# A minibinder against a bacterial 2'-5' RNA ligase family protein

Target, a bacterial 2'-5' RNA ligase family protein: MPRLSGLYRFAPPLDASGNRMRRDGRSTDGWLIIQCDPDVGRYLRRLRMLERRAAPPLADPLWGAHVSVVLGETLPDPRHWNDREGRVVEFEYVHPPREVDQYAFFPVICEEALEYRESLGLPREPRWPLHLTFGNFK

Starting binder, 78 residues: MSSDEEEDRAFVRRYVSKKNPAKRRRILSLMKAMRKFPKMSISDQIKLLRSMTPEEYRLLMRHERELEEERRRRGGRR

Co-folded model of the target and the binder:
């Protein structure tokens, strides 16, 4: 099964200027992602566009190729929040890629991320199964 | 030896350990294949890209960017 790595990134920005506030007044302060090297995203989008030439081109997601691990969930145990900023995380991703709404992604297997969710007191499994977003339409 | 081959070998010496000669040969082989990439069929392009690991692809992209930067420096109008 193919593997990739990325870095844990807490509270990622909502736009290129560093804004962390959504229009509904919520922020990404409680968000955690695994962010891949920009070349990983370029690779995955290049391969997908070659495989699906008739499909619309894919744009780079705001955070590049990434896996969302925590999405603003209330933490029963916040003591270790932020502890992993910048740490390398390895995960497996599952072919073929899928497309839902405007996003292209791969299912992901990452035990370390699920264990970290548990250490924060969260349910081990997020509501949306772990996935590597690598592209969007538009 | 062509200057393309010299540039490939120089890159590999900088970024791939000499203690791993199989990896050096593998990366050089991929660099050679990538020179033919624009003229490959789409099926062959997909096969080549799928055959790589993420680390291999990252090295190839770094090499391509360094070559492109070098061409801009030398090809600027002066």
């Amino acid at each position: 099964m193919p593997r990739l790595s990325g870095l844990y990134r807490f509270a990622p920005p909502l736009d290129a200027s560093g804004n962390r506030m959504r229009r509904d007044g919520r922020s990404t302060d409680g968000w955690l992602i695994i962010q891949c090297d920009p070349d990983v995203g370029r690779y995955l989008r290049r391969l997908r566009m070659l495989e699906r030439r008739a499909a619309p081109p894919l744009a780079d997601p705001l955070w590049g190729a990434h896996v969302s691990v925590v999405l603003g969930e209330t933490l029963p145990d916040p003591r270790h929040w932020n502890d992993r900023e910048g740490r390398v995380v390895e995960f497996e991703y599952v072919h073929p890629p899928r497309e839902v709404d405007q996003y292209a992604f791969f299912p992901v297997i990452c035990e370390e991320a699920l264990e970290y969710r548990e250490s924060l007191g969260l349910p081990r499994e997020p509501r949306w199964p772990l996935h590597l977003t690598f592209g969007n339409f538009k | 030896m062509s200057s393309d081959e010299e540039e490939d070998r120089a890159f590999v010496r900088r970024y791939v350990s000499k203690k791993n000669p199989a990896k050096r040969r593998r990366i050089l082989s991929l660099m050679k294949a990538m020179r033919k990439f624009p003229k490959m069929s789409i099926s062959d392009q997909i096969k080549l890209l799928r055959s790589m690991t993420p680390e291999e692809y990252r090295l190839l992209m770094r090499h391509e960017r360094e070559l492109e930067e070098e061409r801009r420096r030398r090809g600027g109008r002066r």

The site centred on a helical stretch of the target, with acidic Asp39 and neighbouring Asp37 at one end, Tyr43 and Arg46 in the middle, and Leu47, Leu50 and Glu51 at the other end. The target's Leu4 lay on a nearby strand. The binder faced this surface mainly with helices 3 and 4.

All structures and effects on binding described here were computed, not measured. Each candidate carried replacements in the binder and was compared with the baseline, the best design up to that point.

## Helices 3 and 4 across the site

The predicted verdict on glutamine in place of Arg58, with lysine in place of Arg65, was greatly reduced binding. The binder's Arg58 had lain against the target's Asp37 and Asp39, forming a salt bridge with Asp37, while Arg65 had paired with Asp39. The candidate had no reliable docked position, and the two replacements could not be judged separately.

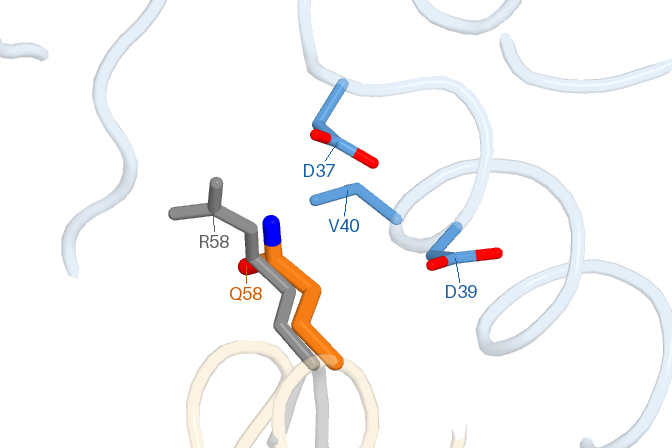
Glutamine in place of Arg58 by the target's Asp37, Asp39 and Val40, with the old side chain gray, the new one orange and target residues blue. Only one of the repeated predictions is pictured each time, with dashes for its possible hydrogen bonds; the description keeps to bonds found in a majority of the models.

Under glutamate in place of Ile42 and methionine in place of Arg50, the modelled interface became far weaker. Ile42 had rested on the target's Arg53, and Arg50 had covered the target's Leu47 while forming a salt bridge with Glu51. Methionine cannot supply that charge, and glutamate made a nonpolar contact residue acidic. Either might explain why no dependable complex emerged.

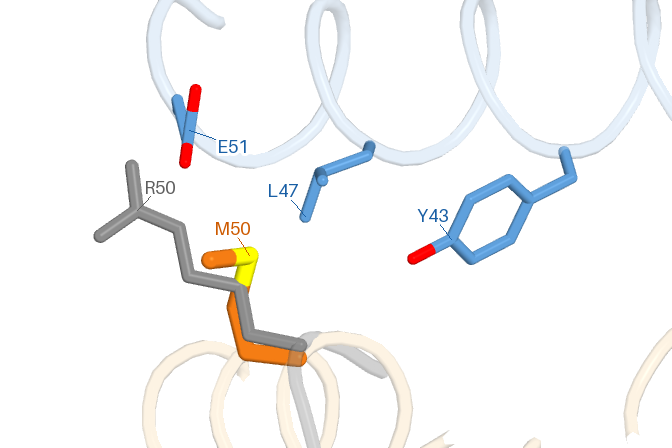
Methionine in place of Arg50 near the target's Tyr43, Leu47 and Glu51.

The candidate with phenylalanine in place of Met52 and lysine in place of Arg65 was predicted to be a far weaker binder than the baseline. Met52, in a loop, had only grazed the target's Tyr43. Lysine preserved the charge facing the target's Asp39, but with less reach and fewer hydrogen-bond donors than arginine. The docking was uncertain, and neither replacement was isolated.

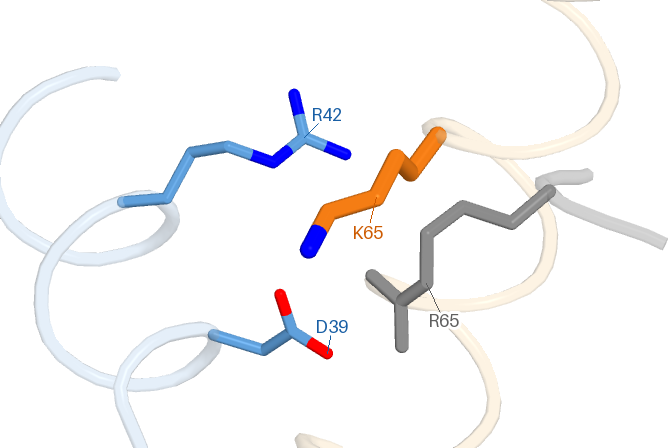
Lysine in place of Arg65 beside the target's Asp39 and Arg42.

Phenylalanine in place of Tyr57 left the design a far weaker binder in the prediction. The tyrosine had packed against the target's Tyr43 and hydrogen-bonded to its Arg46. Phenylalanine retains the ring without the hydroxyl, but the candidate could not be placed with confidence, so the missing bond was not established as the cause.

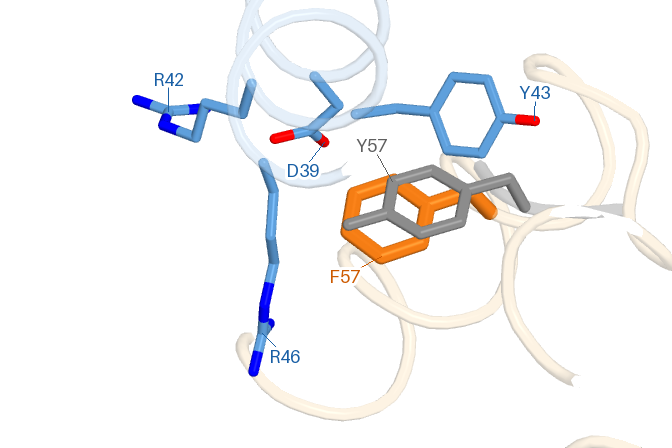
Phenylalanine in place of Tyr57 among the target's Asp39, Arg42, Tyr43 and Arg46.

When glutamate in place of Leu49 and methionine in place of Arg50 were introduced, the computed complex was much weaker. Leu49 had sat against the target's Arg46 and Leu47, with a backbone hydrogen bond to Tyr43. Burying a carboxylate there could be costly, as could removing Arg50's salt bridge to the target's Glu51. No clear binding arrangement remained to distinguish these explanations.

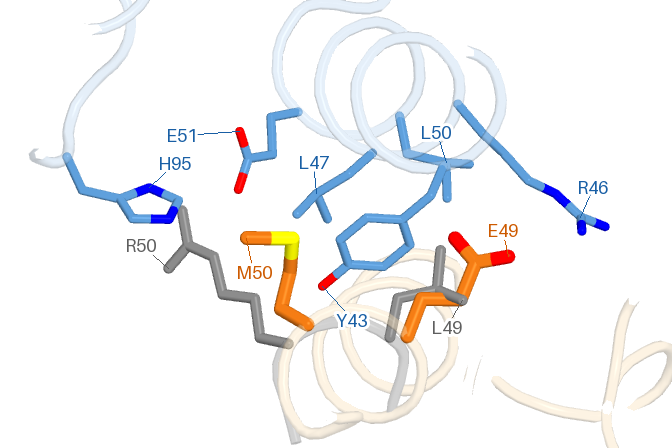
Glutamate in place of Leu49 and methionine in place of Arg50, overlaid on the earlier pose with the target's Tyr43, Arg46, Leu47, Leu50 and Glu51.

## The leucine patch and the acidic end

For lysine in place of Ile46, the predicted verdict was reduced binding. Lysine lay against the target's Leu50 and Glu51, just as isoleucine had, but made no salt bridge with the glutamate. The unchanged partners did not explain the loss, although a compact, branched side chain may have suited the leucine surface better than a long, flexible one.

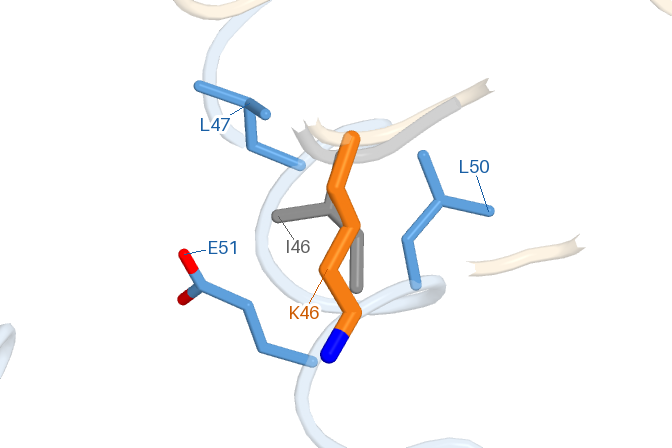
Lysine in place of Ile46 by the target's Leu47, Leu50 and Glu51.

Under methionine in place of Ile46, the computed interface also became weaker, and its position against the target's Leu50 and Glu51 was no longer certain. Methionine is nonpolar but, like lysine, unbranched and flexible. Together these candidates suggested that shape mattered here as well as hydrophobicity.

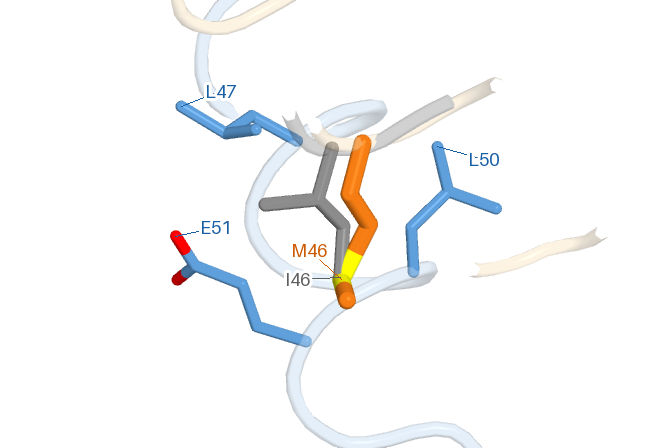
Methionine in place of Ile46 by the target's Leu47, Leu50 and Glu51.

Set against the baseline, the candidate with asparagine in place of Arg58 was a far weaker predicted binder. A short, neutral amide replaced the long side chain that had spanned the target's Asp37 and Asp39. With no trustworthy pose, it was unclear whether the trouble lay in removing arginine or in adding asparagine, which also tends to be unfavorable in helices.

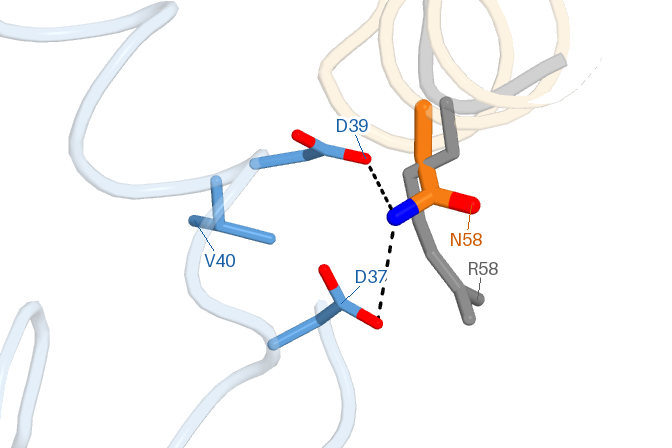
Asparagine in place of Arg58 near the target's Asp37, Asp39 and Val40.

Asparagine in place of Arg65 left the design a much weaker binder in the model, without a settled position on the target. Arg65 had sat near the target's like-charged Arg42, yet removing that possible repulsion brought no net benefit. Its salt bridge to the target's Asp39 probably mattered more.

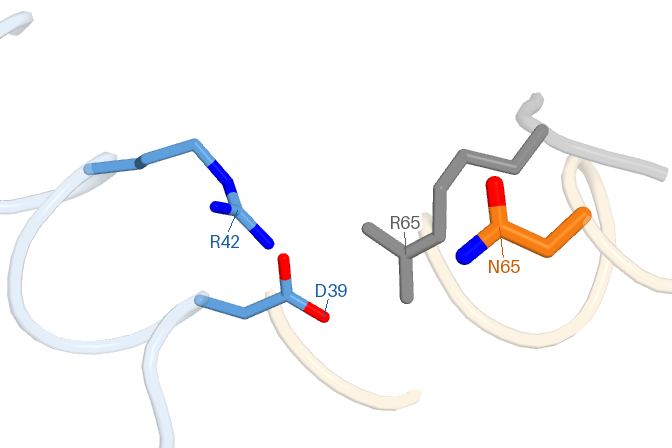
Asparagine in place of Arg65 beside the target's Asp39 and Arg42.

When lysine in place of Ile46 was combined with tyrosine in place of Leu49, the predicted complex was weaker and its geometry uncertain. Both original side chains had packed along the target's helix, Ile46 on Leu50 and Glu51, and Leu49 on Arg46 and Leu47. The lysine had already been unfavorable alone, so the bulky tyrosine could not be blamed independently.

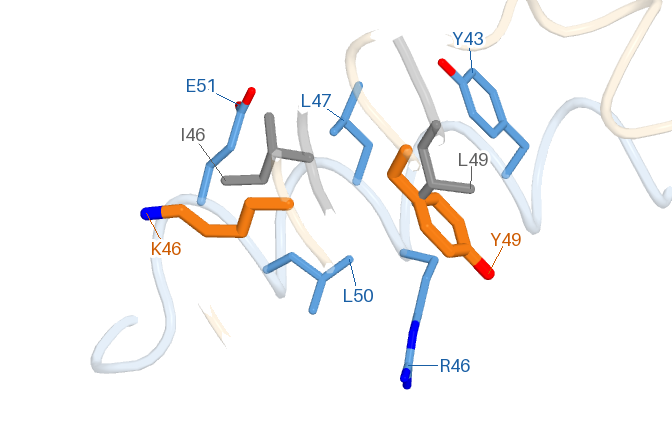
Tyrosine in place of Leu49 and lysine in place of Ile46 along the target's Tyr43, Arg46, Leu47, Leu50 and Glu51.

The computed verdict on glycine in place of Met34 was reduced binding, with no well-defined docking. This helix 2 residue had merely brushed the target's Arg46, so direct contact explained little. Glycine removes the side chain and frees the backbone, which may have loosened the binder's own fold.

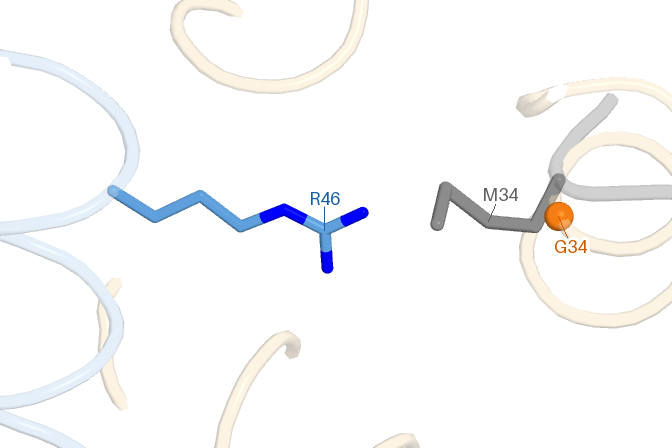
Glycine in place of Met34 near the target's Arg46.

Under alanine in place of Arg58, the predicted interface became far stronger, and this candidate became the baseline. The salt bridge to the target's Asp37 disappeared, and alanine made only glancing contact with Asp37 and Asp39. That bridge was therefore dispensable, and its loss alone could not account for the asparagine result. A small, helix-favoring residue may have let helix 4 seat more comfortably than either arginine or an amide did.

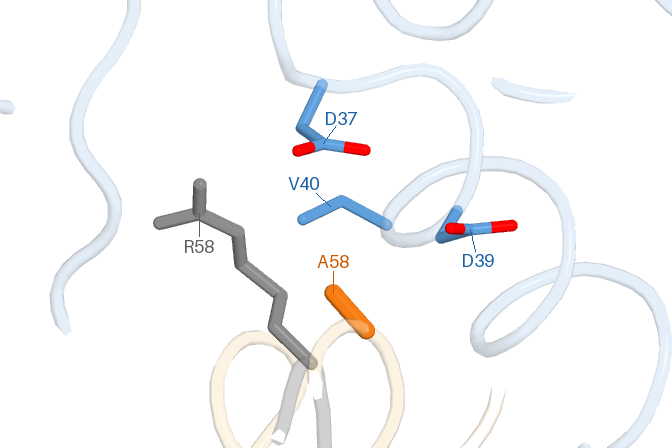
Alanine in place of Arg58 by the target's Asp37, Asp39 and Val40.

## Helix 4 and positions away from the site

The candidate with methionine in place of Pro54 was a far weaker predicted binder than the Ala58 baseline. The proline, at the start of helix 4, had nestled among the target's Leu4, Val40 and Tyr43. No reliable complex was obtained with methionine, suggesting that this spot favored a compact, rigid ring over a longer nonpolar chain.

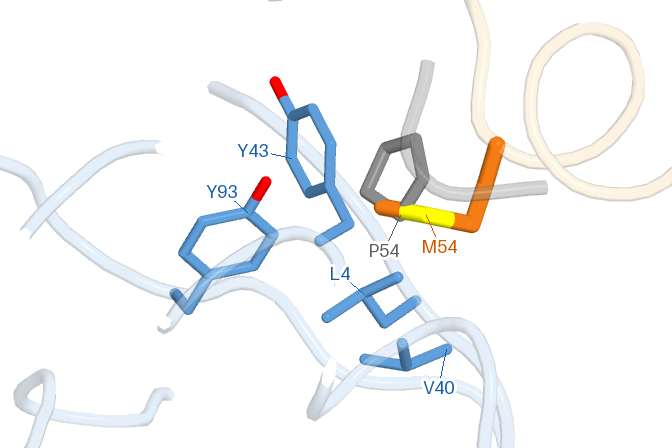
Methionine in place of Pro54 among the target's Leu4, Val40, Tyr43 and Tyr93.

Phenylalanine in place of Tyr57, now alongside Ala58, left the design about equally good in predicted binding and was not carried forward. In this baseline the tyrosine packed on the target's Tyr43 without the hydrogen bond to Arg46. Phenylalanine kept that packing and also reached the target's Arg42, while the binder's Phe37 lost its contact with the target's Arg46. The earlier large penalty evidently depended on the surrounding design.

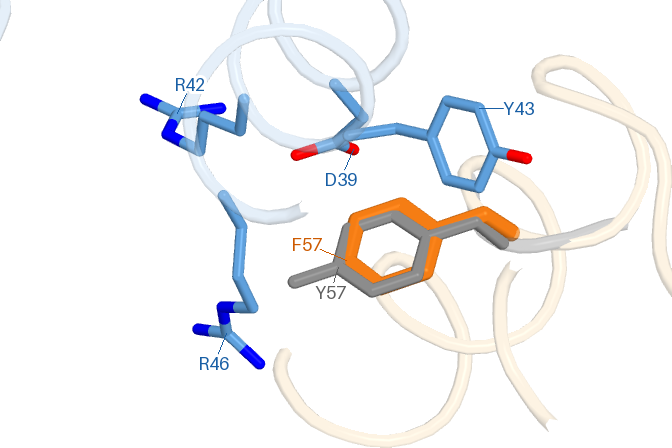
Phenylalanine in place of Tyr57 with the target's Asp39, Arg42, Tyr43 and Arg46.

When isoleucine in place of Leu49 and arginine in place of Pro54 were introduced, the modelled complex was far weaker and could not be positioned reliably. Both original residues had packed on the target's Tyr43. Isoleucine moved the branch point closer to the backbone, while arginine brought bulk and charge to the target's Leu4 and Val40. Losing proline might have sufficed, but this pair could not prove it.

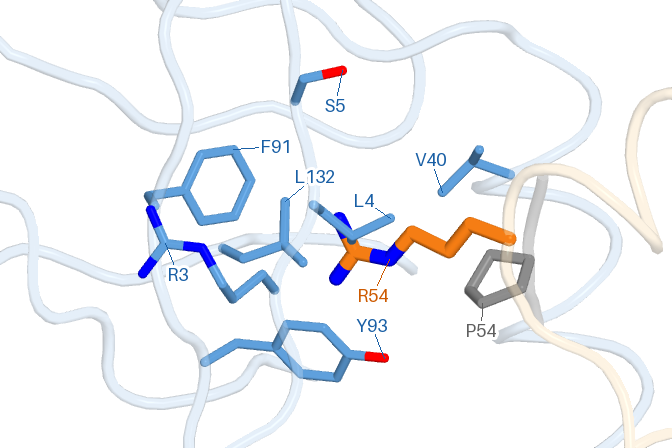
Arginine in place of Pro54, overlaid on the earlier pose near the target's Leu4, Val40 and Tyr93.

The predicted verdict on asparagine in place of Asp4, with valine in place of Met31, was improved binding, and both were carried into a new baseline. These positions, in the binder's helices 1 and 2, made no consistent contact with the target before or after. Contacts therefore did not explain the gain. An effect on the binder's fold or overall charge was possible, and neither replacement could be credited alone.

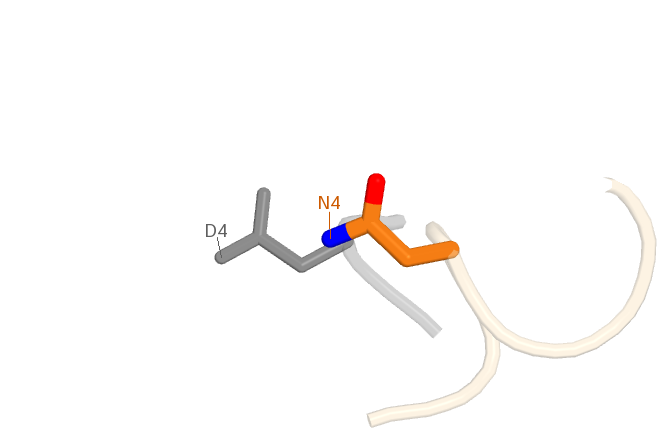
Asparagine in place of the binder's Asp4, with no target residue close enough to be drawn.

Under phenylalanine in place of Tyr57 on this new baseline, the computed interface was essentially neither stronger nor weaker, and tyrosine stayed. Here the tyrosine did hydrogen-bond to the target's Arg46. Phenylalanine gave up that bond but packed on the target's Asp39, Arg42 and Tyr43, and the binder's Ala58 gained contact with Asp39. The extra packing may have offset the loss.

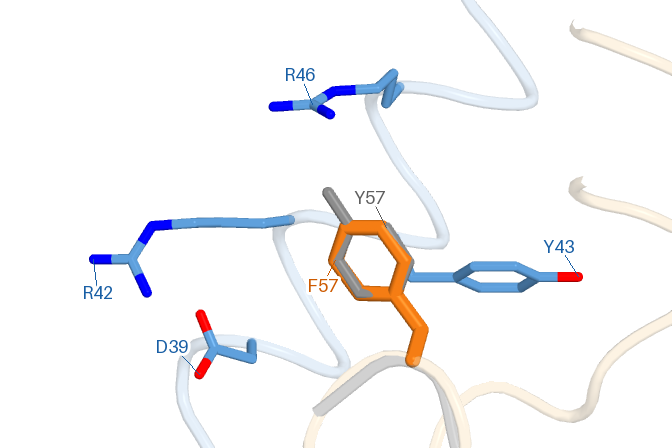
Phenylalanine in place of Tyr57 against the target's Asp39, Arg42, Tyr43 and Arg46.

The candidate with asparagine in place of Leu49 and isoleucine in place of Pro54 was predicted to bind far more weakly than the baseline, with no credible pose. A polar amide replaced the leucine covering the target's Tyr43, Arg46 and Leu47, and a larger side chain replaced the proline by its Leu4 and Val40. Both changes plausibly disturbed the central packing, though their shares were unknown.

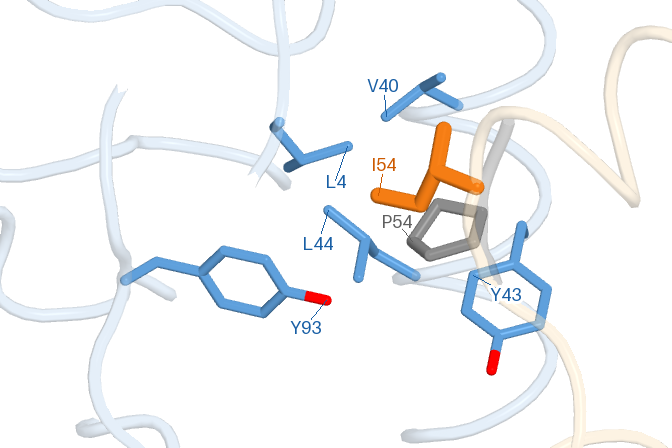
Isoleucine in place of Pro54, overlaid on the earlier pose among the target's Leu4, Val40, Tyr43, Leu44 and Tyr93.

Aspartate in place of Glu55, with phenylalanine in place of Tyr57, left the design a weaker predicted binder. Glu55 had packed on the target's Leu4 and hydrogen-bonded to the backbone of its Ser5, whereas the shorter aspartate only skimmed Leu4 and Val40. Phenylalanine retained the target's Tyr43 as a partner but lost the bond to Arg46. Since phenylalanine alone had been neutral on this baseline, the shortened acid was the likelier cause.

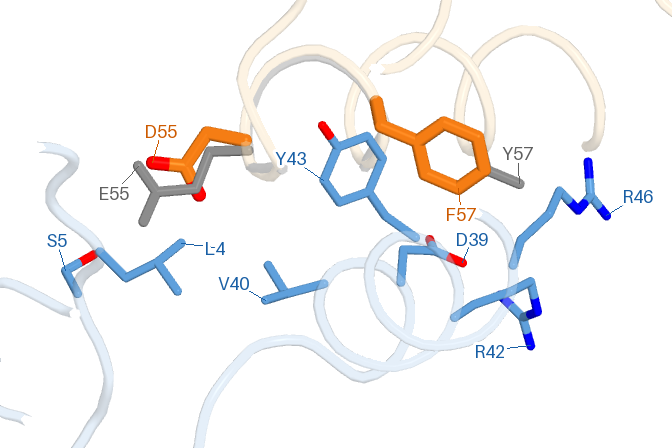
Phenylalanine in place of Tyr57 and aspartate in place of Glu55 near the target's Leu4, Ser5, Val40, Tyr43 and Arg46.

## The resulting interface

The best design overall carried asparagine in place of Asp4, valine in place of Met31 and alanine in place of Arg58. It was predicted to bind far better than the starting design, with a confidently modelled interface.

Its sequence: MSSNEEEDRAFVRRYVSKKNPAKRRRILSLVKAMRKFPKMSISDQIKLLRSMTPEEYALLMRHERELEEERRRRGGRR

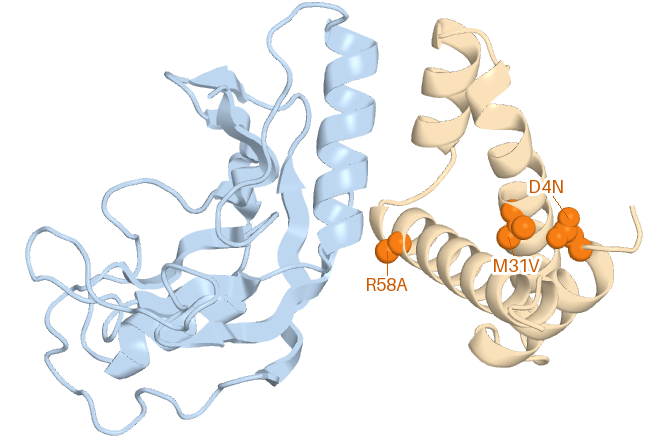
The whole final complex, with the target pale blue, the binder pale orange and the side chains that differ from the start as orange spheres.

The predictions favored a nonpolar centre built around the target's Tyr43. The binder's Leu49, Pro54 and Tyr57 packed against it, and the backbones of Leu49 and Met52 hydrogen-bonded to it. Compact proline was preferred at position 54 and branched isoleucine at position 46, facing the target's Leu50, while Phe37 covered the target's Arg46. Position 57 accepted either tyrosine or phenylalanine once Ala58 was present, with tyrosine the safer choice across backgrounds.

Around that centre, the predictions favored long charged side chains: the binder's Arg65 for the target's Asp39, Arg50 for its Glu51, and Glu55 for the backbone of its Ser5. The case for Leu49 and Arg50 was less direct, since they were only replaced alongside other residues. Position 58 did best with small alanine, even with acidic target residues beside it. The choices to avoid, on these predictions, were amides at binder positions 58 and 65, flexible chains at 46, larger side chains at 54, glycine at 34 and probably a shorter acid at 55.